Mutating a minibinder against a DUF4382 domain-containing protein

The target was a DUF4382 domain-containing protein from Pedobacter.

Target sequence: MMLTVLLTTLTITSCSKKDDDATNDGSFHLNAKIGSKDRTFSDLRARWVDGGNYLEITGRVSSNEWLTITVLNQTTRVPIGKYNLDDNTPFSLLTTYTLIENNTQKNYTASRATVWPDLFNLEITKIDNNVVEGKFTGTLVIGSGLTTLETITVENGSFSVPFK

Starting binder: MKLSKELREFKELLLKKIKELGVKNPKIGGPYQLESGIYFFIVKDEDSGVIFAVPIDNKEDAEAFAEVFAEEVKKKLSQ

All structures and binding outcomes here were predicted by computer, and none was measured in an experiment.

The first step, Ile38Lys + Lys44Met, was predicted to compromise binding severely. The binder's strand residue Ile38 had rested on target Thr96 and Asn107, while Lys44 only grazed the target. The variant could not be placed reliably, so the cause stayed uncertain, though burying a lysine's charge is generally costly.

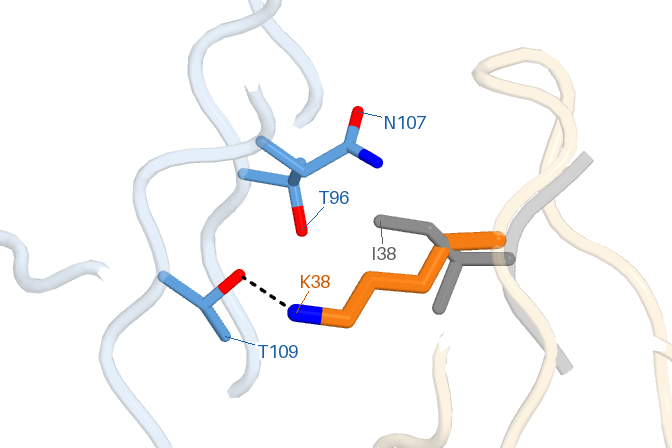
Ile38Lys beside target Thr96, Asn107 and Thr109, with the old side chain gray, the new one orange and target residues blue. Dashes in these pictures mark polar contacts in a single prediction; the text follows the consensus of the predictions, so the two can differ.

Ser36Phe + Ile38Leu + Ala53Leu weakened predicted affinity relative to the current lead, still the starting binder. Loop residue Ser36 had touched target Trp66, and strand residue Ala53 had fitted against target Leu72 and Leu94. Larger side chains may have crowded these sites, but no dependable pose emerged.

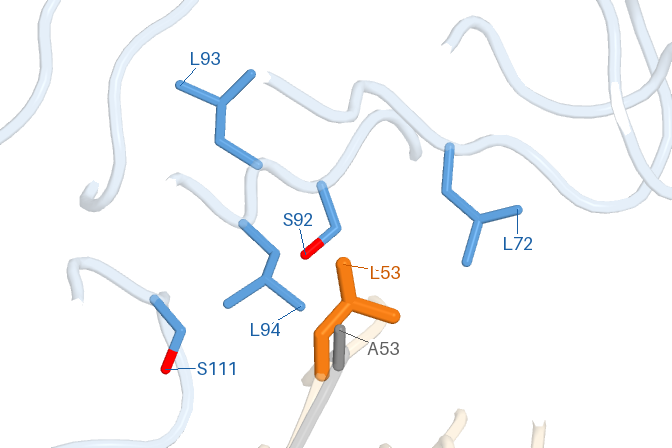
Ala53Leu near target Leu72, Ser92, Leu94 and Ser111.

Next came Ser36Asp + Pro55Gln, which greatly diminished modelled binding. The binder's Pro55 had nestled among target Leu94, Thr109, Ser111 and Thr114. A flexible, polar glutamine might suit that spot less than a compact ring, although this complex was also too uncertain to interpret.

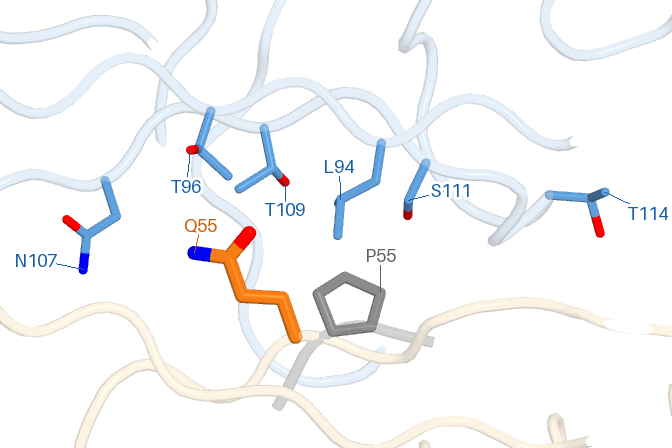
Pro55Gln near target Leu94, Thr109, Ser111 and Thr114.

Once Leu13Phe + Phe40Asn + Val50Ile was introduced, the design became a weaker binder in the prediction. Helix residue Leu13 had met target Val115 and Leu146, and strand residue Phe40 had covered target Leu72 and Leu94. Asparagine would offer those leucines little nonpolar surface, but no trustworthy pose was available to confirm this.

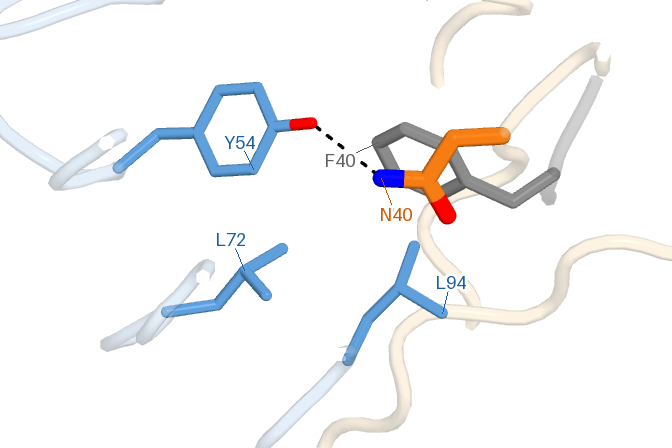
Phe40Asn near target Tyr54, Leu72 and Leu94.

The Phe10Ile + Leu14Phe + Leu34Arg variant was predicted to engage the target less strongly than the current lead. In the binder's helix, Phe10 had lain along target Thr114, Val115 and Trp116, and Leu14 on target Ala113, while strand residue Leu34 touched target Leu94. All these nonpolar side chains changed together, and their new positions were unresolved.

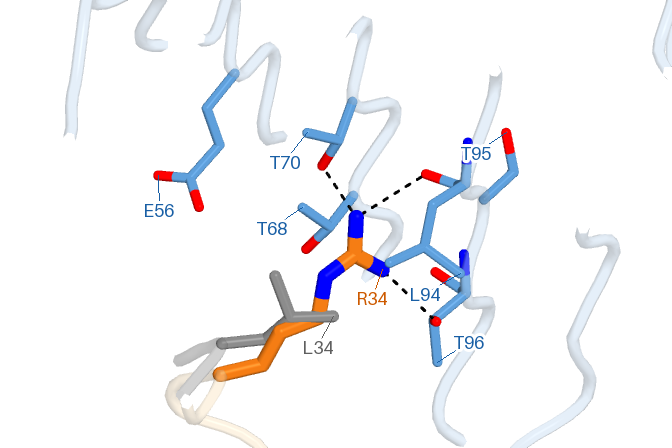
Leu34Arg near target Glu56, Thr68, Leu94 and Thr96.

With Leu13Tyr + Glu35Pro, binding was expected to improve greatly. Tyr13 kept the leucine's partners, target Val115 and Leu146. Loop residue Glu35 had formed a salt bridge with target Arg45 but also sat near the negative target Glu56, whereas Pro35 packed against target Glu56, Thr58 and Trp66. Relief of repulsion and a stiffer loop may have helped, though neither mutation was tested alone. The binder's Tyr32 also reached target Asp50 and Tyr54. This variant became the current lead.

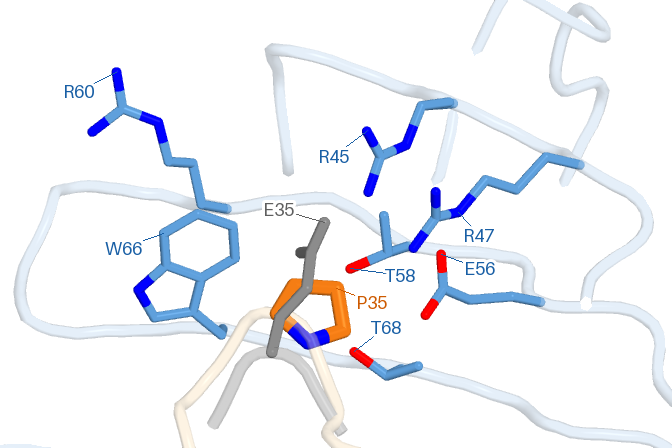
Glu35Pro near target Arg45, Glu56, Thr58 and Trp66.

Tyr32Glu + Ile38Phe sharply weakened computed affinity. On the binder's strand, Glu32 lost the tyrosine's hydrogen bond to target Asp50 and its packing on target Tyr54, perhaps because glutamate and aspartate repel. Phe38 extended to target Thr109, but the neighboring Pro35 slipped off target Thr58 and Trp66.

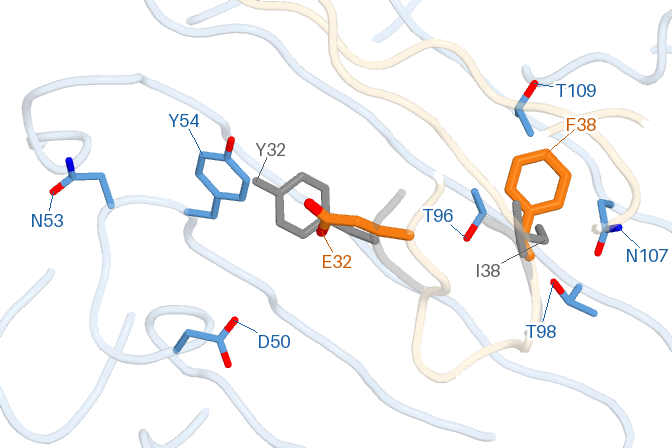
Ile38Phe and Tyr32Glu with target Asp50, Tyr54, Thr96, Asn107 and Thr109.

The following step, Glu6Pro + Pro26Ala + Lys44Glu, greatly reduced predicted binding. Helix residue Glu6 had lain on target Ser144 and Gly145, which proline hardly reached. Strand residue Glu44 still touched target Gln74 but lacked the lysine's hydrogen bonds to the backbone of target Asn73 and Gln74, as expected of a side chain that cannot donate them. Binder position 26 stayed clear of the target.

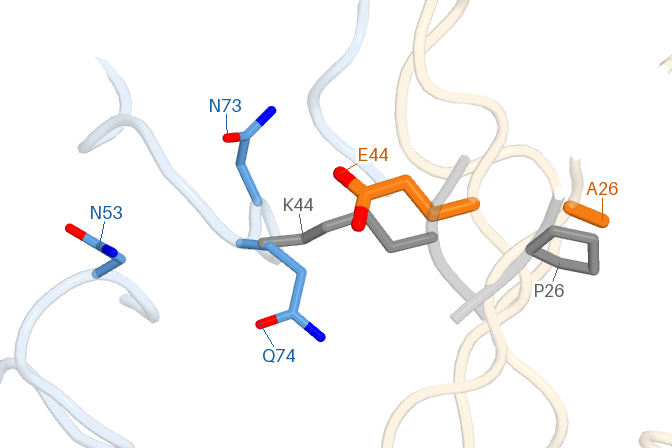
Lys44Glu and Pro26Ala with target Asn53, Asn73 and Gln74.

After Gln33Lys + Pro55Leu, the modelled binder was much weaker. Strand residue Gln33 had only brushed target Glu56, and lysine found no lasting partner. Leu55 kept target Leu94 and added Thr109, but the binder's loop lost contacts with target Trp66 and Thr98. The proline may have been holding a useful backbone shape.

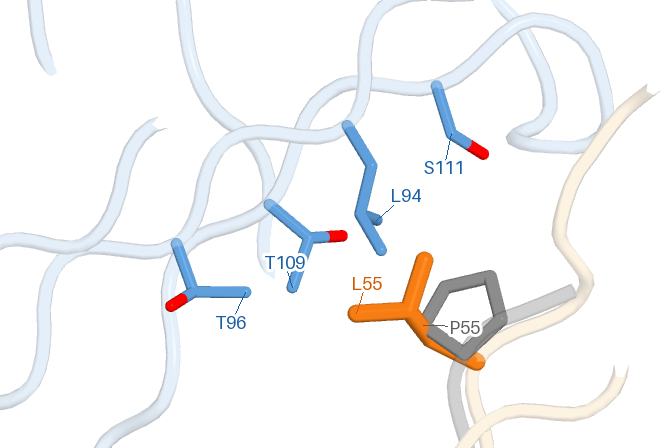
Pro55Leu near target Leu94, Thr96, Thr109 and Ser111.

The Leu14Met + Phe40Tyr + Asp45Ile variant bound far less strongly than the current lead in the prediction. Met14 preserved the contact with target Ala113. Tyr40 retained target Leu94 but left target Tyr54, and strand residue Ile45 lost the backbone hydrogen bond Asp45 had made to target Gln74. Either loss could have contributed.

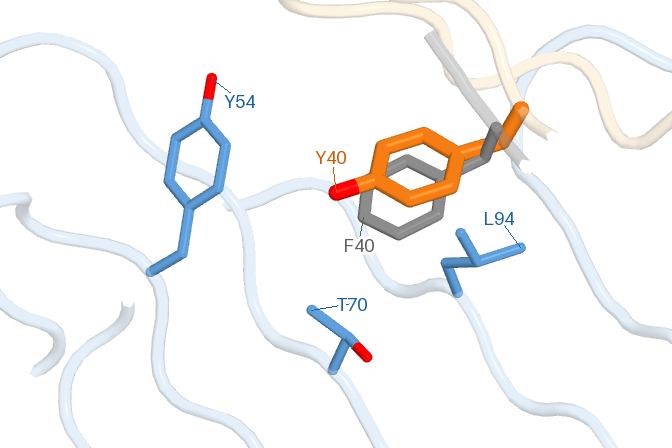
Phe40Tyr near target Tyr54, Thr70 and Leu94.

Glu6Tyr + Val50Ile was expected to compromise binding badly. Tyr6 touched target Ser144 but no longer Gly145. Strand residue Val50 had made a backbone hydrogen bond to target Gln74, whereas Ile50 merely skimmed target Pro90 and Arg112, suggesting that the strand had shifted.

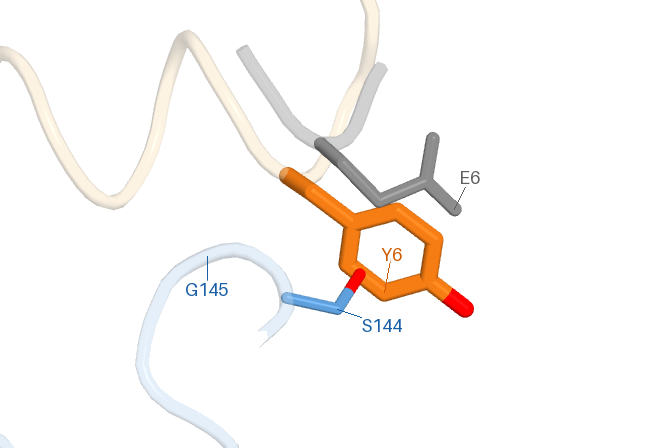
Glu6Tyr beside target Ser144 and Gly145.

Glu6His + Gln33Met + Leu34Gln lowered predicted affinity. His6 kept only target Ser144, and Met33 made no stable contact. Gln34 added a hydrogen bond to target Thr96 and packing on target Thr68, a reasonable match for these polar residues. However, the binder's Tyr32 left target Asp50 and Tyr54, and the contacts did not single out a cause.

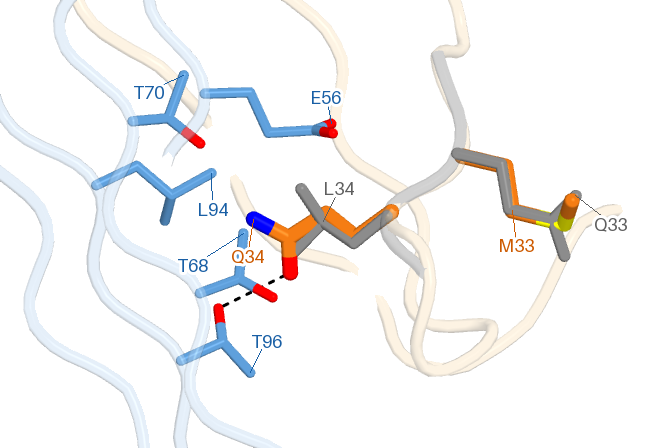
Leu34Gln and Gln33Met with target Glu56, Thr68, Leu94 and Thr96.

Glu46Gln + Phe52Leu came next and strongly diminished computed binding. Loop residue Glu46 had been marginal, and strand residue Leu52 touched target Arg112 and Ala113 as the phenylalanine had. The binder's Lys44 and Asp45 lost their hydrogen bonds around target Gln74, so the effect may have been indirect.

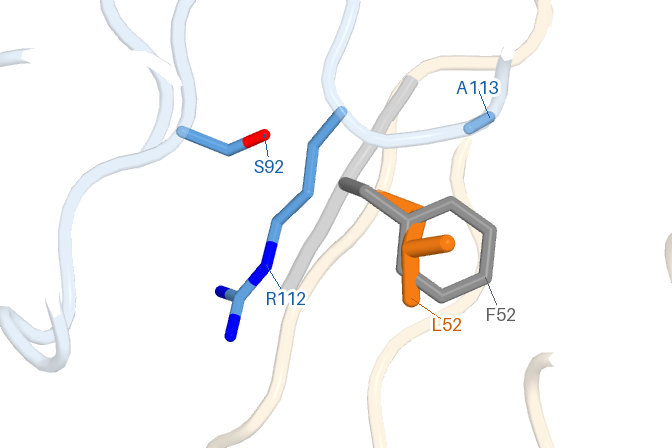
Phe52Leu near target Ser92, Arg112 and Ala113.

Once Lys16Glu + Ile38Leu was introduced, the binder was predicted to be much weaker. Helix position 16 made no lasting contact in either form, and Leu38 kept target Thr96 and Asn107. Yet the binder's Tyr32 and Phe40 both left target Tyr54. Isoleucine's branching near the backbone favors strands and may have supported the sheet.

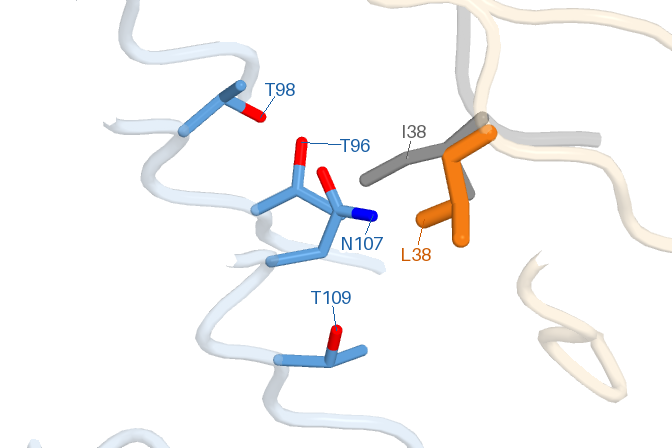
Ile38Leu near target Thr96, Thr98, Asn107 and Thr109.

The Tyr13Val + Phe40Met variant engaged the target far less strongly in the model than the current lead did. Val13 still reached target Val115 and Leu146, while Met40 kept target Leu94 but lost target Tyr54. Both mutations removed aromatic rings, which plausibly left less surface buried.

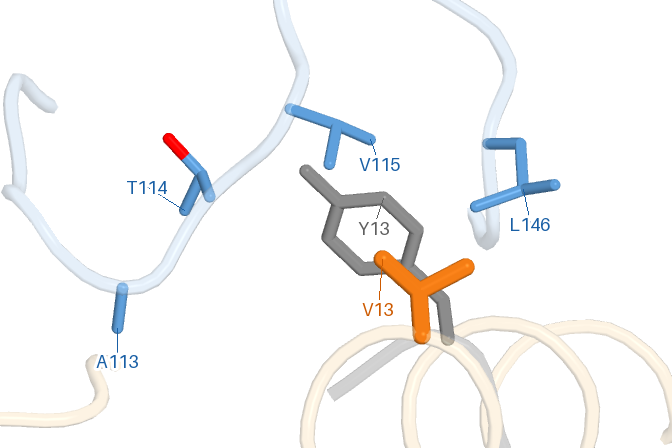
Tyr13Val near target Ala113, Thr114, Val115 and Leu146.

With Phe10Tyr + Leu21Tyr + Leu34Asp, binding was expected to improve. In the current lead, helix residues Phe10 and Leu21 had scarcely reached the target. Tyr10 now hydrogen-bonded to the backbone of target Ala113 and lay on Gly145, while Tyr21 hydrogen-bonded to the backbone of target Asp86 and packed on Arg112. Tyrosine suits such exposed backbone because its ring carries a hydroxyl.

Asp34 hydrogen-bonded to target Thr96 and touched target Thr68, and the binder's Ser36 gained hydrogen bonds to that same Thr68, although Tyr32 lost its partners. Gln34 had made similar contacts in a losing variant, so the gain could not be assigned to aspartate alone. All three mutations were carried into the current lead.

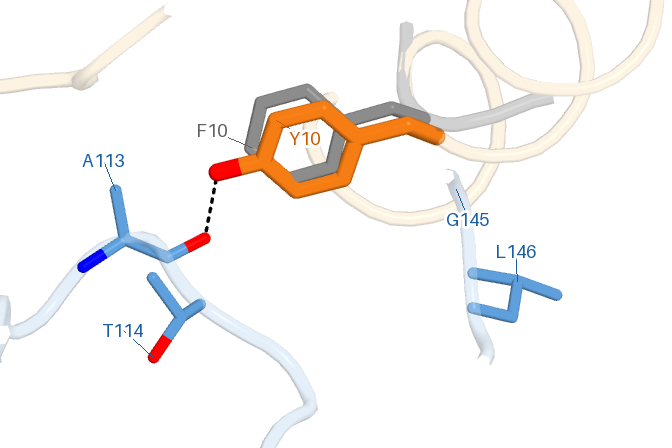
Phe10Tyr near target Ala113, Thr114, Gly145 and Leu146.

Glu6Ala + Ile42Leu + Glu46Asp left predicted affinity about as it was. Ala6 loosened its contact with target Ser144, strand residue Leu42 kept target Leu72 and added Tyr54, and Asp46 stayed peripheral. Small gains and losses may have balanced, and the current lead was retained.

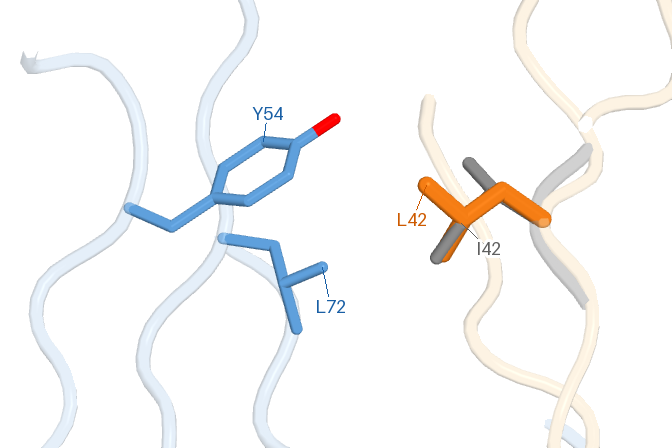
Ile42Leu beside target Tyr54 and Leu72.

Tyr10Ile + Lys44Glu diminished modelled binding. Ile10 packed on target Trp116 and Gly145 but had no hydroxyl for the backbone of target Ala113, and the binder's Tyr13 and Leu14 lost packing on target Leu146 and Ala113, respectively. Glu44 touched target Gln74 as lysine had, so the helix offered the likelier, though unproven, explanation.

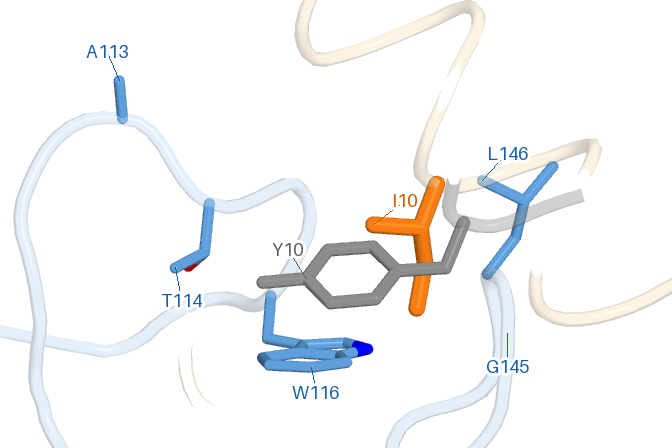
Tyr10Ile near target Ala113, Trp116, Gly145 and Leu146.

The best design overall carried Phe10Tyr + Leu13Tyr + Leu21Tyr + Leu34Asp + Glu35Pro. It had a confidently modelled interface and was predicted to bind far better than the starting binder.

Final binder: MKLSKELREYKEYLLKKIKEYGVKNPKIGGPYQDPSGIYFFIVKDEDSGVIFAVPIDNKEDAEAFAEVFAEEVKKKLSQ

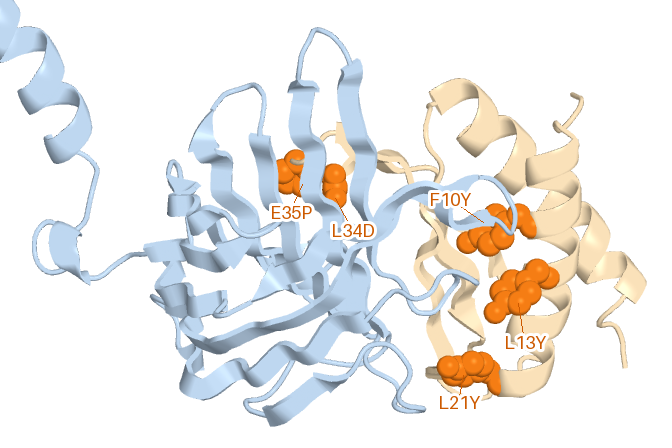
The final complex, with the target pale blue, the binder pale orange and the side chains that differ from the start as orange spheres.

Against this target, the predictions favored a helix with tyrosines at binder positions 10, 13 and 21, combining ring packing on target Gly145, Val115, Leu146 and Arg112 with hydrogen bonds to the backbone of target Ala113 and Asp86. They favored compact residues at the binder's turn: Asp34 and Ser36 to hydrogen-bond with the target's threonines, and Pro35 in place of an acid beside target Glu56. In the binder's sheet, they favored nonpolar Ile38, Phe40, Ile51, Phe52, Ala53 and Pro55 over the face spanning target Leu72, Leu94, Thr96 and Ala113, with isoleucine or leucine at position 42 and intact backbone hydrogen bonds to target Gln74, Ser92, Ser111 and Arg112.

The predictions disfavored every variant that replaced the binder's Ser36, Ile38, Phe40, Lys44 or Pro55, even conservatively, as well as those with small aliphatic residues at positions 10 or 13. Because mutations always came in groups, these preferences applied more firmly to the combinations than to any single residue.